Designing a Minibinder for a Bacterial Recombinase

The target is a bacterial site-specific recombinase of the phage integrase family, possibly just one domain of it. The binding site combines helical surface with neighboring loops.

Target sequence: MRQLRDDTHLILDGEVRVYRRERSKRWQAAFVINGHTIRISTGKRDLAEAKEYARETFLEYKFRHKNDLPVVTKKFSDVAKLAIADMRKQLDAGLGRKVFADYIVCIERYLIPFFGAQYVTTIDYEKVQQFYEWRREKMGREPKASTLNTHNSAMNRVFEEAVARGFLAHKNVPLLVNRGEKSERRPDFTREEYATMIRKMPSWITKGKTG

The starting binder is a helical protein of 94 residues: MTEKEKELLEFAKHIKKKTKENIEGTPDIQKEFVELQKEFINLVEKGKANKKSLKELIQKLENNLEDSEKASREFILAQDTTYQIVKQFLKGAE

Computed backbone of the complex, before any changes:
């Protein structure tokens, strides 16, 4: 469908679309970063200013992505809710692992209460260690090793969701270790987990991000 | 400094400039909101609050809210970005 009005413009060889709805006073921009379509308001009523804003923003977002800088900032609770919704959708469709129910319980009971108000990009190794101590106190006893592994897997599901949606660079995912593991720093969700996650995602997410 | 660190520093300078512009523009967003509050009160007090004038005011309020949300989001993103850049420099100093 082609519109005859001056409501859609392409710049940077079609990589950036600057548009507005009929009768809208402000221009919007759309472009793709890491397989995600990003839509923003330019805040501009003048087309030339809107194009310049859109160009600068696109180049900035590309730089952010390339350099492991945040493109969008999201709270852990917001990402967790997305991960829960995805796992519930898979369970309802008969595709999910039975353990997803355990992951959802962990996320809601332990992860959101501790991390929920924190921005996902600020959760580093030290914050995870603080969570382990807080959880131990909240539970009132030493948890089983299987419980610790389930909780780490649930936490990884949230970080994987953040990575898949462009809220967190893969490099910034904190290392999760359990008691008794050797300190080789080899998280279980490495390339194999990302490959599986990418295969289950919409095609716009499957651009080759992985090494 | 490495070439990556030089690029990150120039980006940090860019972010600092954008943050300053954001801060300088925020009072205008707030002043516009106060003027919209006055516009509403005036319309009601003068008996000019009708479907057309109220719908126009709602659109102005929605645009003002969008501007405020964008300014807030951009400021938080600048904080997060600077934090991450500093962490990358820290890693290189180790």
């Amino acid at each position: 469908m082609r519109q005859l009005r001056d409501d859609t413009h392409l710049i940077l060889d079609g990589e950036v679309r600057v548009y507005r709805r009929e009768r809208s006073k402000r221009w919007q921009a759309a472009f793709v970063i890491n397989g995600h379509t990003i839509r923003i308001s330019t805040g501009k009523r003048d087309l030339a200013e809107a194009k310049e804003y859109a160009r600068e923003t696109f180049l900035e977002y590309k730089f952010r992505h390339k350099n492991d800088l945040p493109v969008v900032t999201k709270k852990f609770s917001d990402v967790a809710k997305l991960a829960i919704a995805d796992m519930r959708k898979q369970l309802d469709a008969g595709l999910g692992r039975k353990v997803f129910a355990d992951y959802i319980v962990c996320i809601e009971r332990y992860l959101i209460p501790f991390f929920g108000a924190q921005y996902v990009t600020t959760i580093d190794y030290e914050k995870v260690q603080q969570f382990y101590e807080w959880r131990r106190e909240k539970m009132g006893r030493e948890p089983k090793a299987s419980t610790l592994n389930t909780h780490n897997s649930a936490m990884n599901r949230v970080f994987e969701e953040a990575v898949a949606r462009g809220f967190l660079a893969h490099k910034n995912v904190p290392l999760l270790v359990n008691r008794g593991e050797k300190s080789e720093r080899r998280p279980d969700f490495t390339r194999e987990e990302y490959a599986t996650m990418i295969r289950k995602m919409p095609s716009w997410i499957t651009k080759g991000k992985t090494g | 400094m490495t070439e990556k660190e030089k690029e990150l520093l120039e980006f940090a300078k860019h972010i600092k400039k954008k943050t300053k512009e954001n801060i300088e523009g925020t009072p205008d967003i707030q002043k516009e909101f106060v003027e919209l509050q006055k516009e509403f009160i005036n319309l009601v007090e003068k008996g000019k609050a009708n479907k057309k004038s109220l719908k126009e005011l709602i659109q102005k309020l929605e645009n003002n809210l969008e501007d405020s949300e964008k300014a807030s989001r951009e400021f938080i993103l600048a904080q997060d970005t600077t934090y991450q850049i500093v962490k990358q420099f820290l890693k290189g100093a180790e």

The site spans target residues Tyr53 to Thr73 and Tyr119 to Lys127. All structures and outcomes here are computer predictions, not measurements. Each trial mutates the current lead, initially the starting binder, and is compared with it.

Problem. Trial 1 makes F11L and I15V in binder helix 1. Phe11 packs against target Glu60, Phe63, Arg64 and Leu69, while Ile15 grazes Glu60 and Arg64. What do smaller hydrophobic side chains do?

Solution. Predicted affinity holds about level, and the current lead stays. Leu11 keeps only Phe63, and Val15 remains peripheral. The pose shifts, bringing binder Lys18 to target Tyr53 and Thr57, which may compensate.

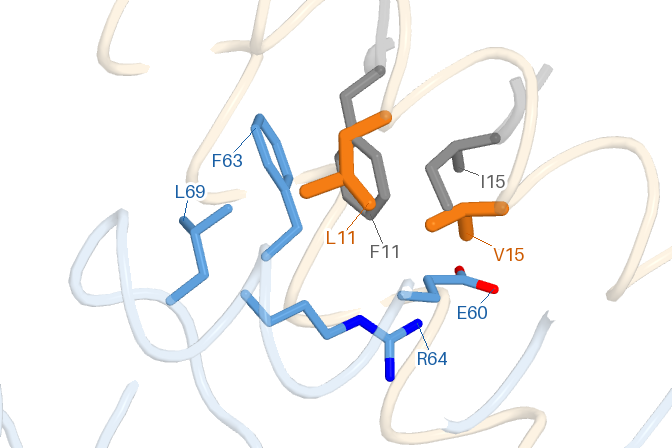
F11L and I15V near target Glu60, Phe63, Arg64 and Leu69, with old side chains gray, new ones orange and target residues blue. These views use one predicted model apiece and draw its polar contacts as dashes; the text counts only contacts that most of the models share.

Problem. Trial 2 makes R73E in helix 4, where binder Arg73 has no stable contact. Does reversing its charge matter?

Solution. The predicted gain is large, and R73E is carried forward. Glu73 forms a salt bridge with target Lys74, while binder Glu62 pairs with target Lys127 and binder Leu65 meets target Tyr119. Removing a positive charge near a lysine may count as much as the new bridge.

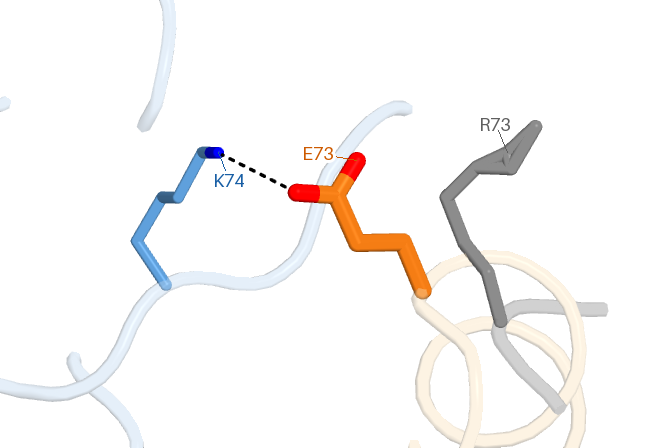
R73E beside target Lys74.

Problem. Trial 3 makes K91R in helix 4. Binder Lys91 has no lasting hold on the target. What follows when the charge is preserved?

Solution. Predicted affinity falls, so the mutation is dropped. Arg91 finds no partner either, but the pose moves and binder Glu62 and Leu65 lose their contacts. Nothing local explains the movement.

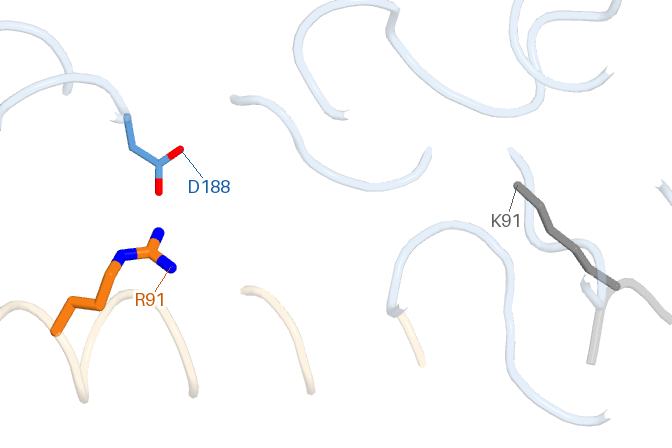
K91R near target Asp188, with the old binder overlaid on the new pose.

Problem. Trial 4 combines L65H in helix 3 with Q88N in helix 4. Leu65 rests on target Tyr119, and Gln88 hydrogen-bonds to the backbone of target Asn67. How does the pair fare?

Solution. The calculation disfavors it, and neither mutation is kept. Both positions lose their contacts in a shifted pose. Asparagine may be too short and histidine too polar, but their effects cannot be separated.

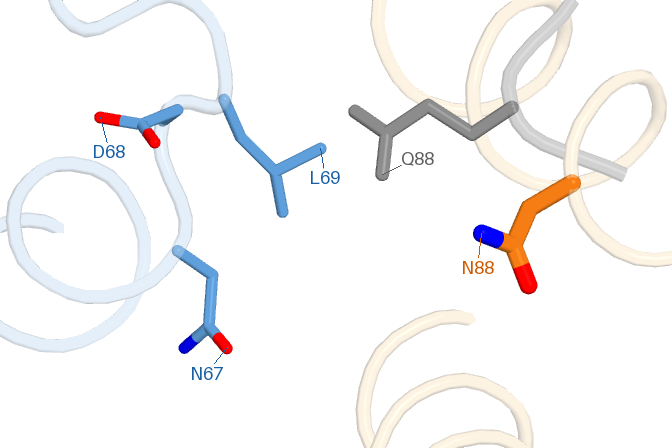
Q88N near target Asn67, Asp68 and Leu69.

Problem. Trial 5 pairs F11K with T81W in helix 4. Phe11 occupies its patch around target Phe63, and Thr81 packs against and hydrogen-bonds to target Arg64. What do a charge and a large ring do here?

Solution. A large predicted loss rules the pair out. No reliable binding arrangement emerges. Lysine near Arg64 could be repelled, and tryptophan could crowd the same spot.

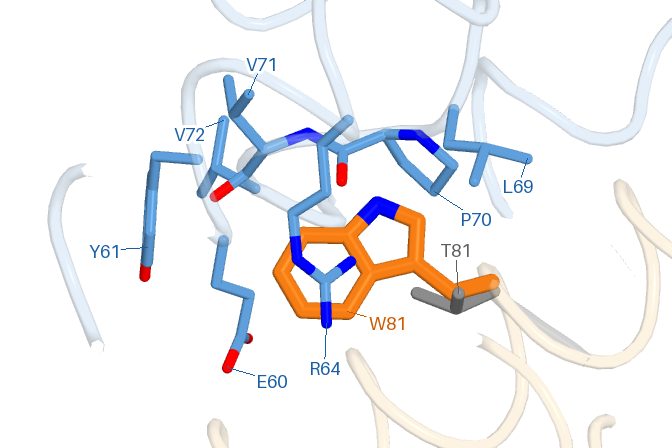
T81W overlaid on the earlier pose, amid target Tyr61, Arg64, Leu69 and Pro70.

Problem. Trial 6 makes F11N and L65I, replacing the ring against target Phe63 and the leucine against target Tyr119. What is the effect?

Solution. Predicted affinity falls steeply, and the current lead stands. The binder's placement is again uncertain. Small, polar asparagine probably covers the hydrophobic patch poorly, although isoleucine may contribute.

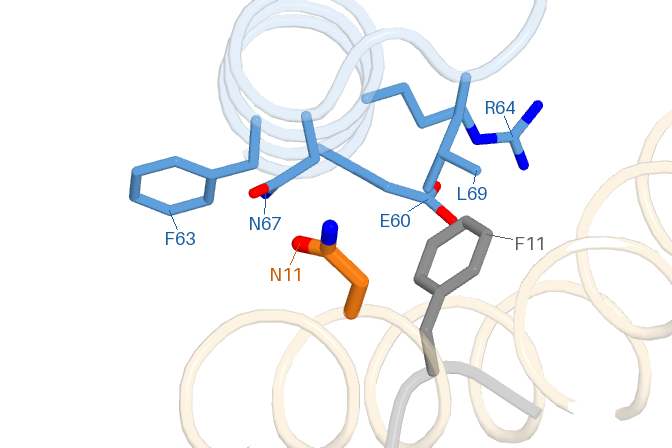
F11N near target Glu60, Phe63, Arg64 and Leu69.

Problem. Trial 7 makes F33L in helix 2 and K70H in a binder loop. Neither old residue consistently touches the target in the current lead. What happens?

Solution. The calculation strongly favors the pair, and both are kept. Neither new residue makes a stable contact, although binder Gln79 and Asp80 now engage target Tyr119. An indirect effect on the binder's shape is possible, but the contacts do not explain so large a gain.

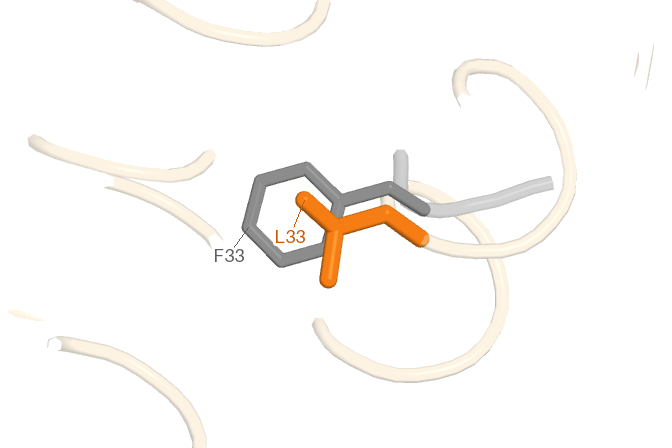
F33L, with no target residue near enough to draw.

Problem. Trial 8 makes L8Y in helix 1 and D80W in helix 4. Leu8 touches target Phe63 and Asn67. Asp80 packs against target Pro70, Thr73 and Tyr119 and hydrogen-bonds to Thr73 and Thr121. How do aromatic replacements fare?

Solution. They bring a large predicted loss and are discarded. Tyr8 keeps the same partners, while Trp80 leaves Thr73 and Tyr119 and reaches target Asn172. The pose shifts, placing binder Glu73 near the like-charged target Asp78. Excess bulk at either position may be responsible.

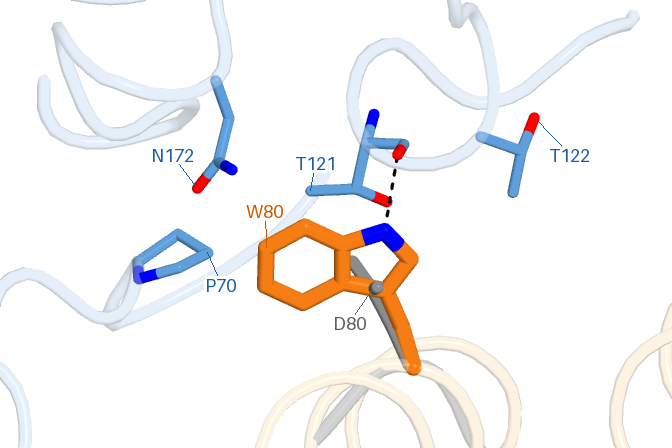
D80W near target Pro70, Thr121, Thr122 and Asn172, with the old binder overlaid on the new pose.

Problem. Trial 9 makes K4E and F11W in helix 1. Lys4 only brushes target Asn67, while Phe11 spans its usual patch. Which way does the prediction move?

Solution. Predicted affinity falls, leaving the current lead in place. Glu4 has no stable partner. In an altered pose, Trp11 touches target Leu59 and Phe63 but misses Glu60, Arg64 and Leu69, suggesting that the larger ring fits less well.

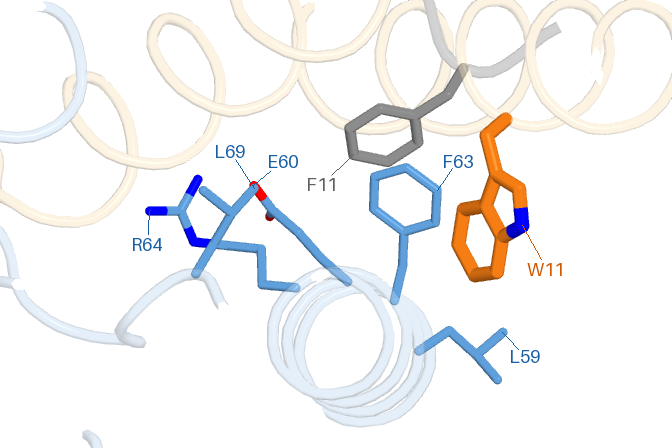
F11W near target Leu59, Glu60, Phe63, Arg64 and Leu69.

Problem. Trial 10 makes D80L and Q84H in helix 4. Asp80 hydrogen-bonds to target Thr73 and Thr121 beside Tyr119. Gln84 touches target Pro70 and bonds to the backbone of Thr121. What comes of this exchange?

Solution. The result is a predicted gain, and both mutations join the current lead. Leu80 packs against Thr73 and Tyr119. His84 packs against Pro70 and Thr121 and hydrogen-bonds to the latter. Plausibly, leucine avoids burying a charge while histidine satisfies Thr121, but neither is tested alone.

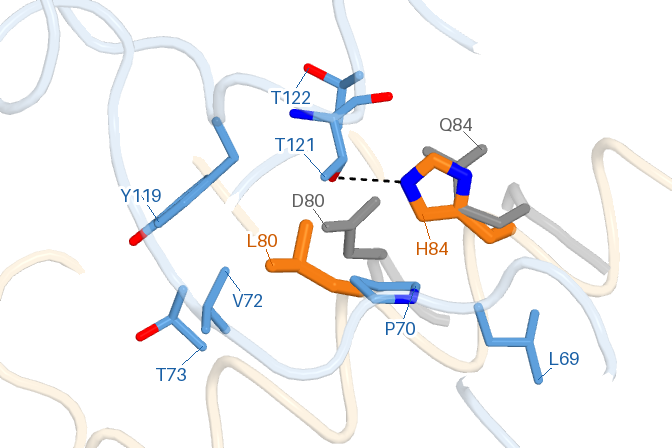
D80L and Q84H among target Pro70, Thr73, Tyr119 and Thr121.

Problem. Trial 11 makes K18D in helix 1 and K87V in helix 4. These lysines form salt bridges with target Glu60 and Asp124, respectively. How does the binder respond?

Solution. The pair is strongly disfavored by the calculation and set aside. Both bridges vanish and the pose changes, leaving Asp18 against target Phe189 and Tyr194 and Val87 without a partner. Lost charge complementarity is the likely cause.

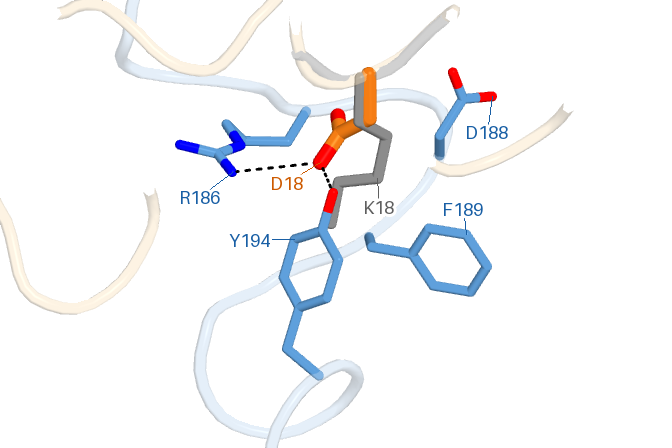
K18D near target Arg186, Asp188, Phe189 and Tyr194, with the old binder overlaid on the new pose.

Problem. Trial 12 combines F11W with L77I in helix 4. Phe11 holds its patch, and Leu77 nestles among target Tyr61, Arg64, Val71 and Thr73. What results when both stay hydrophobic?

Solution. Predicted affinity falls sharply, and neither is retained. Trp11 keeps only Glu60 and Phe63, and Ile77 only Arg64 and Thr73. Shape appears to matter: isoleucine branches nearer the backbone and may not reach as leucine does.

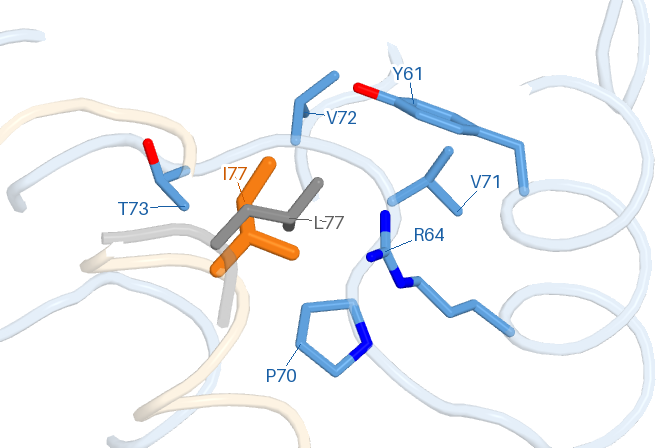
L77I among target Tyr61, Arg64, Val71 and Thr73.

Problem. Trial 13 makes E73T. Binder Glu73 now packs against and hydrogen-bonds to target Thr73. What does a short, neutral side chain do?

Solution. Predicted affinity is essentially unchanged, and Glu73 stays. The binder's new threonine only skims target Thr73. This suggests that R73E helps largely by removing arginine.

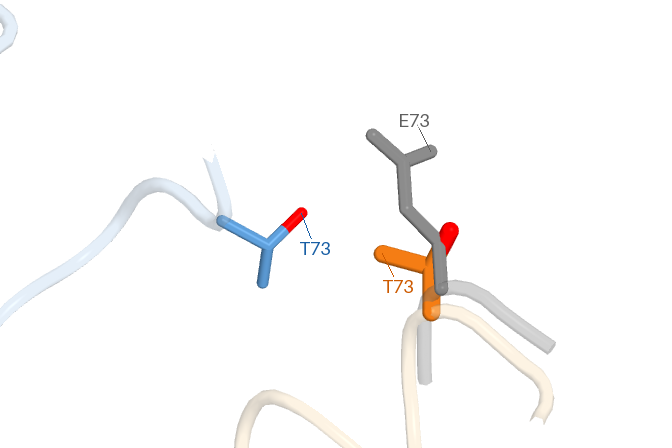
E73T beside target Thr73.

Problem. Trial 14 makes K4T and I15E in helix 1. Lys4 grazes target Asn67 and Asp68, and Ile15 grazes target Arg64. Does the prediction respond?

Solution. It scarcely moves, so the current lead remains. Thr4 stays peripheral. Glu15 forms a salt bridge with Arg64, while binder Lys18 loses its packing against target Glu60. The bridge may barely repay the cost of shedding water.

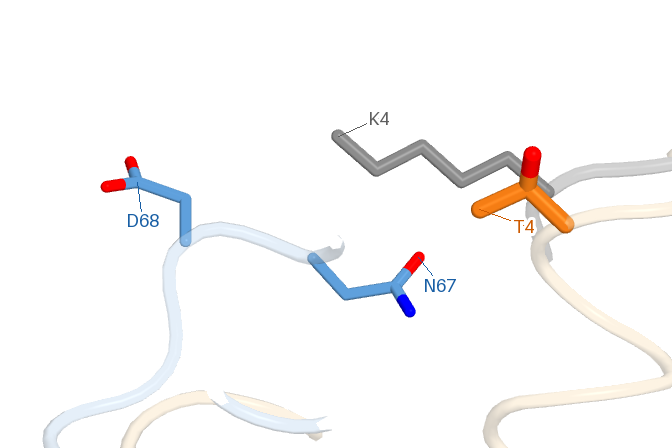
K4T near target Asn67 and Asp68.

Problem. Trial 15 pairs F11M with I85F in helix 4. Phe11 and Ile85 both touch target Leu69, with Phe11 also covering Glu60, Phe63 and Arg64. What if the ring changes places?

Solution. The calculation disfavors the swap, and it is not adopted. Phe85 touches both Phe63 and Leu69, but Met11 loses Arg64 and Leu69, and binder Leu77 loses Arg64. The relocated ring may disturb neighboring packing.

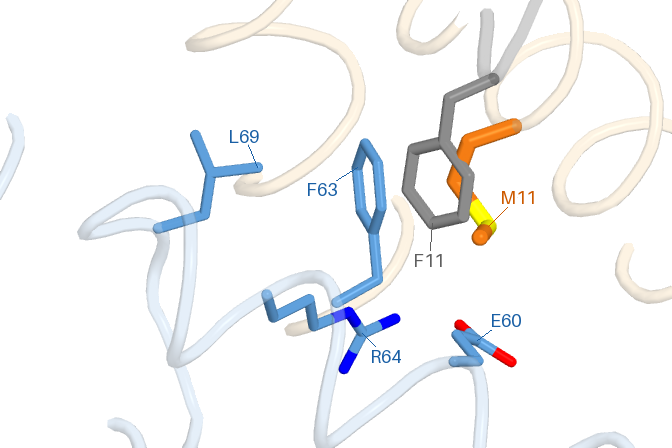
F11M near target Glu60, Phe63, Arg64 and Leu69.

The best design comes from trial 10 and carries F33L, K70H, R73E, D80L and Q84H. It shows a large predicted gain over the start, with a confidently modelled interface.

Final sequence: MTEKEKELLEFAKHIKKKTKENIEGTPDIQKELVELQKEFINLVEKGKANKKSLKELIQKLENNLEDSEHASEEFILAQLTTYHIVKQFLKGAE

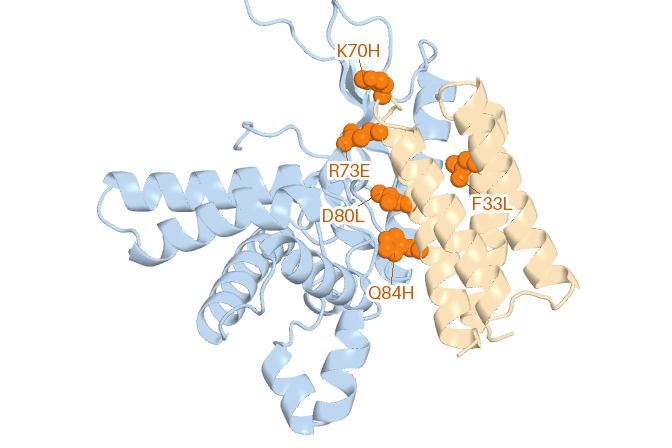
The final complex, with the target pale blue, the binder pale orange and side chains changed from the start as orange spheres.

What, then, does this target want? The predictions favor a hydrophobic center, with binder Phe11 against target Phe63 and Leu69, and binder Leu77 among target Tyr61, Arg64 and Val71. Leucine at binder position 11 is tolerated alongside I15V. They also favor binder Leu80 on target Tyr119 together with binder His84 bonding to target Thr121.

Around that center, the favored designs keep binder Lys18 and Lys87 opposite target Glu60 and Asp124, along with the contacts of binder Leu65, Thr81 and Gln88. Binder position 73 suits glutamate or threonine, while positions 4 and 15 seem more permissive. F33L and K70H are favored together for unclear reasons.

The predictions argue against arginine at binder positions 73 and 91. With less certainty, because these mutations come in pairs, they also discourage polar residues, methionine or tryptophan at 11, isoleucine at 77, and large rings at 8, 80, 81 or 85.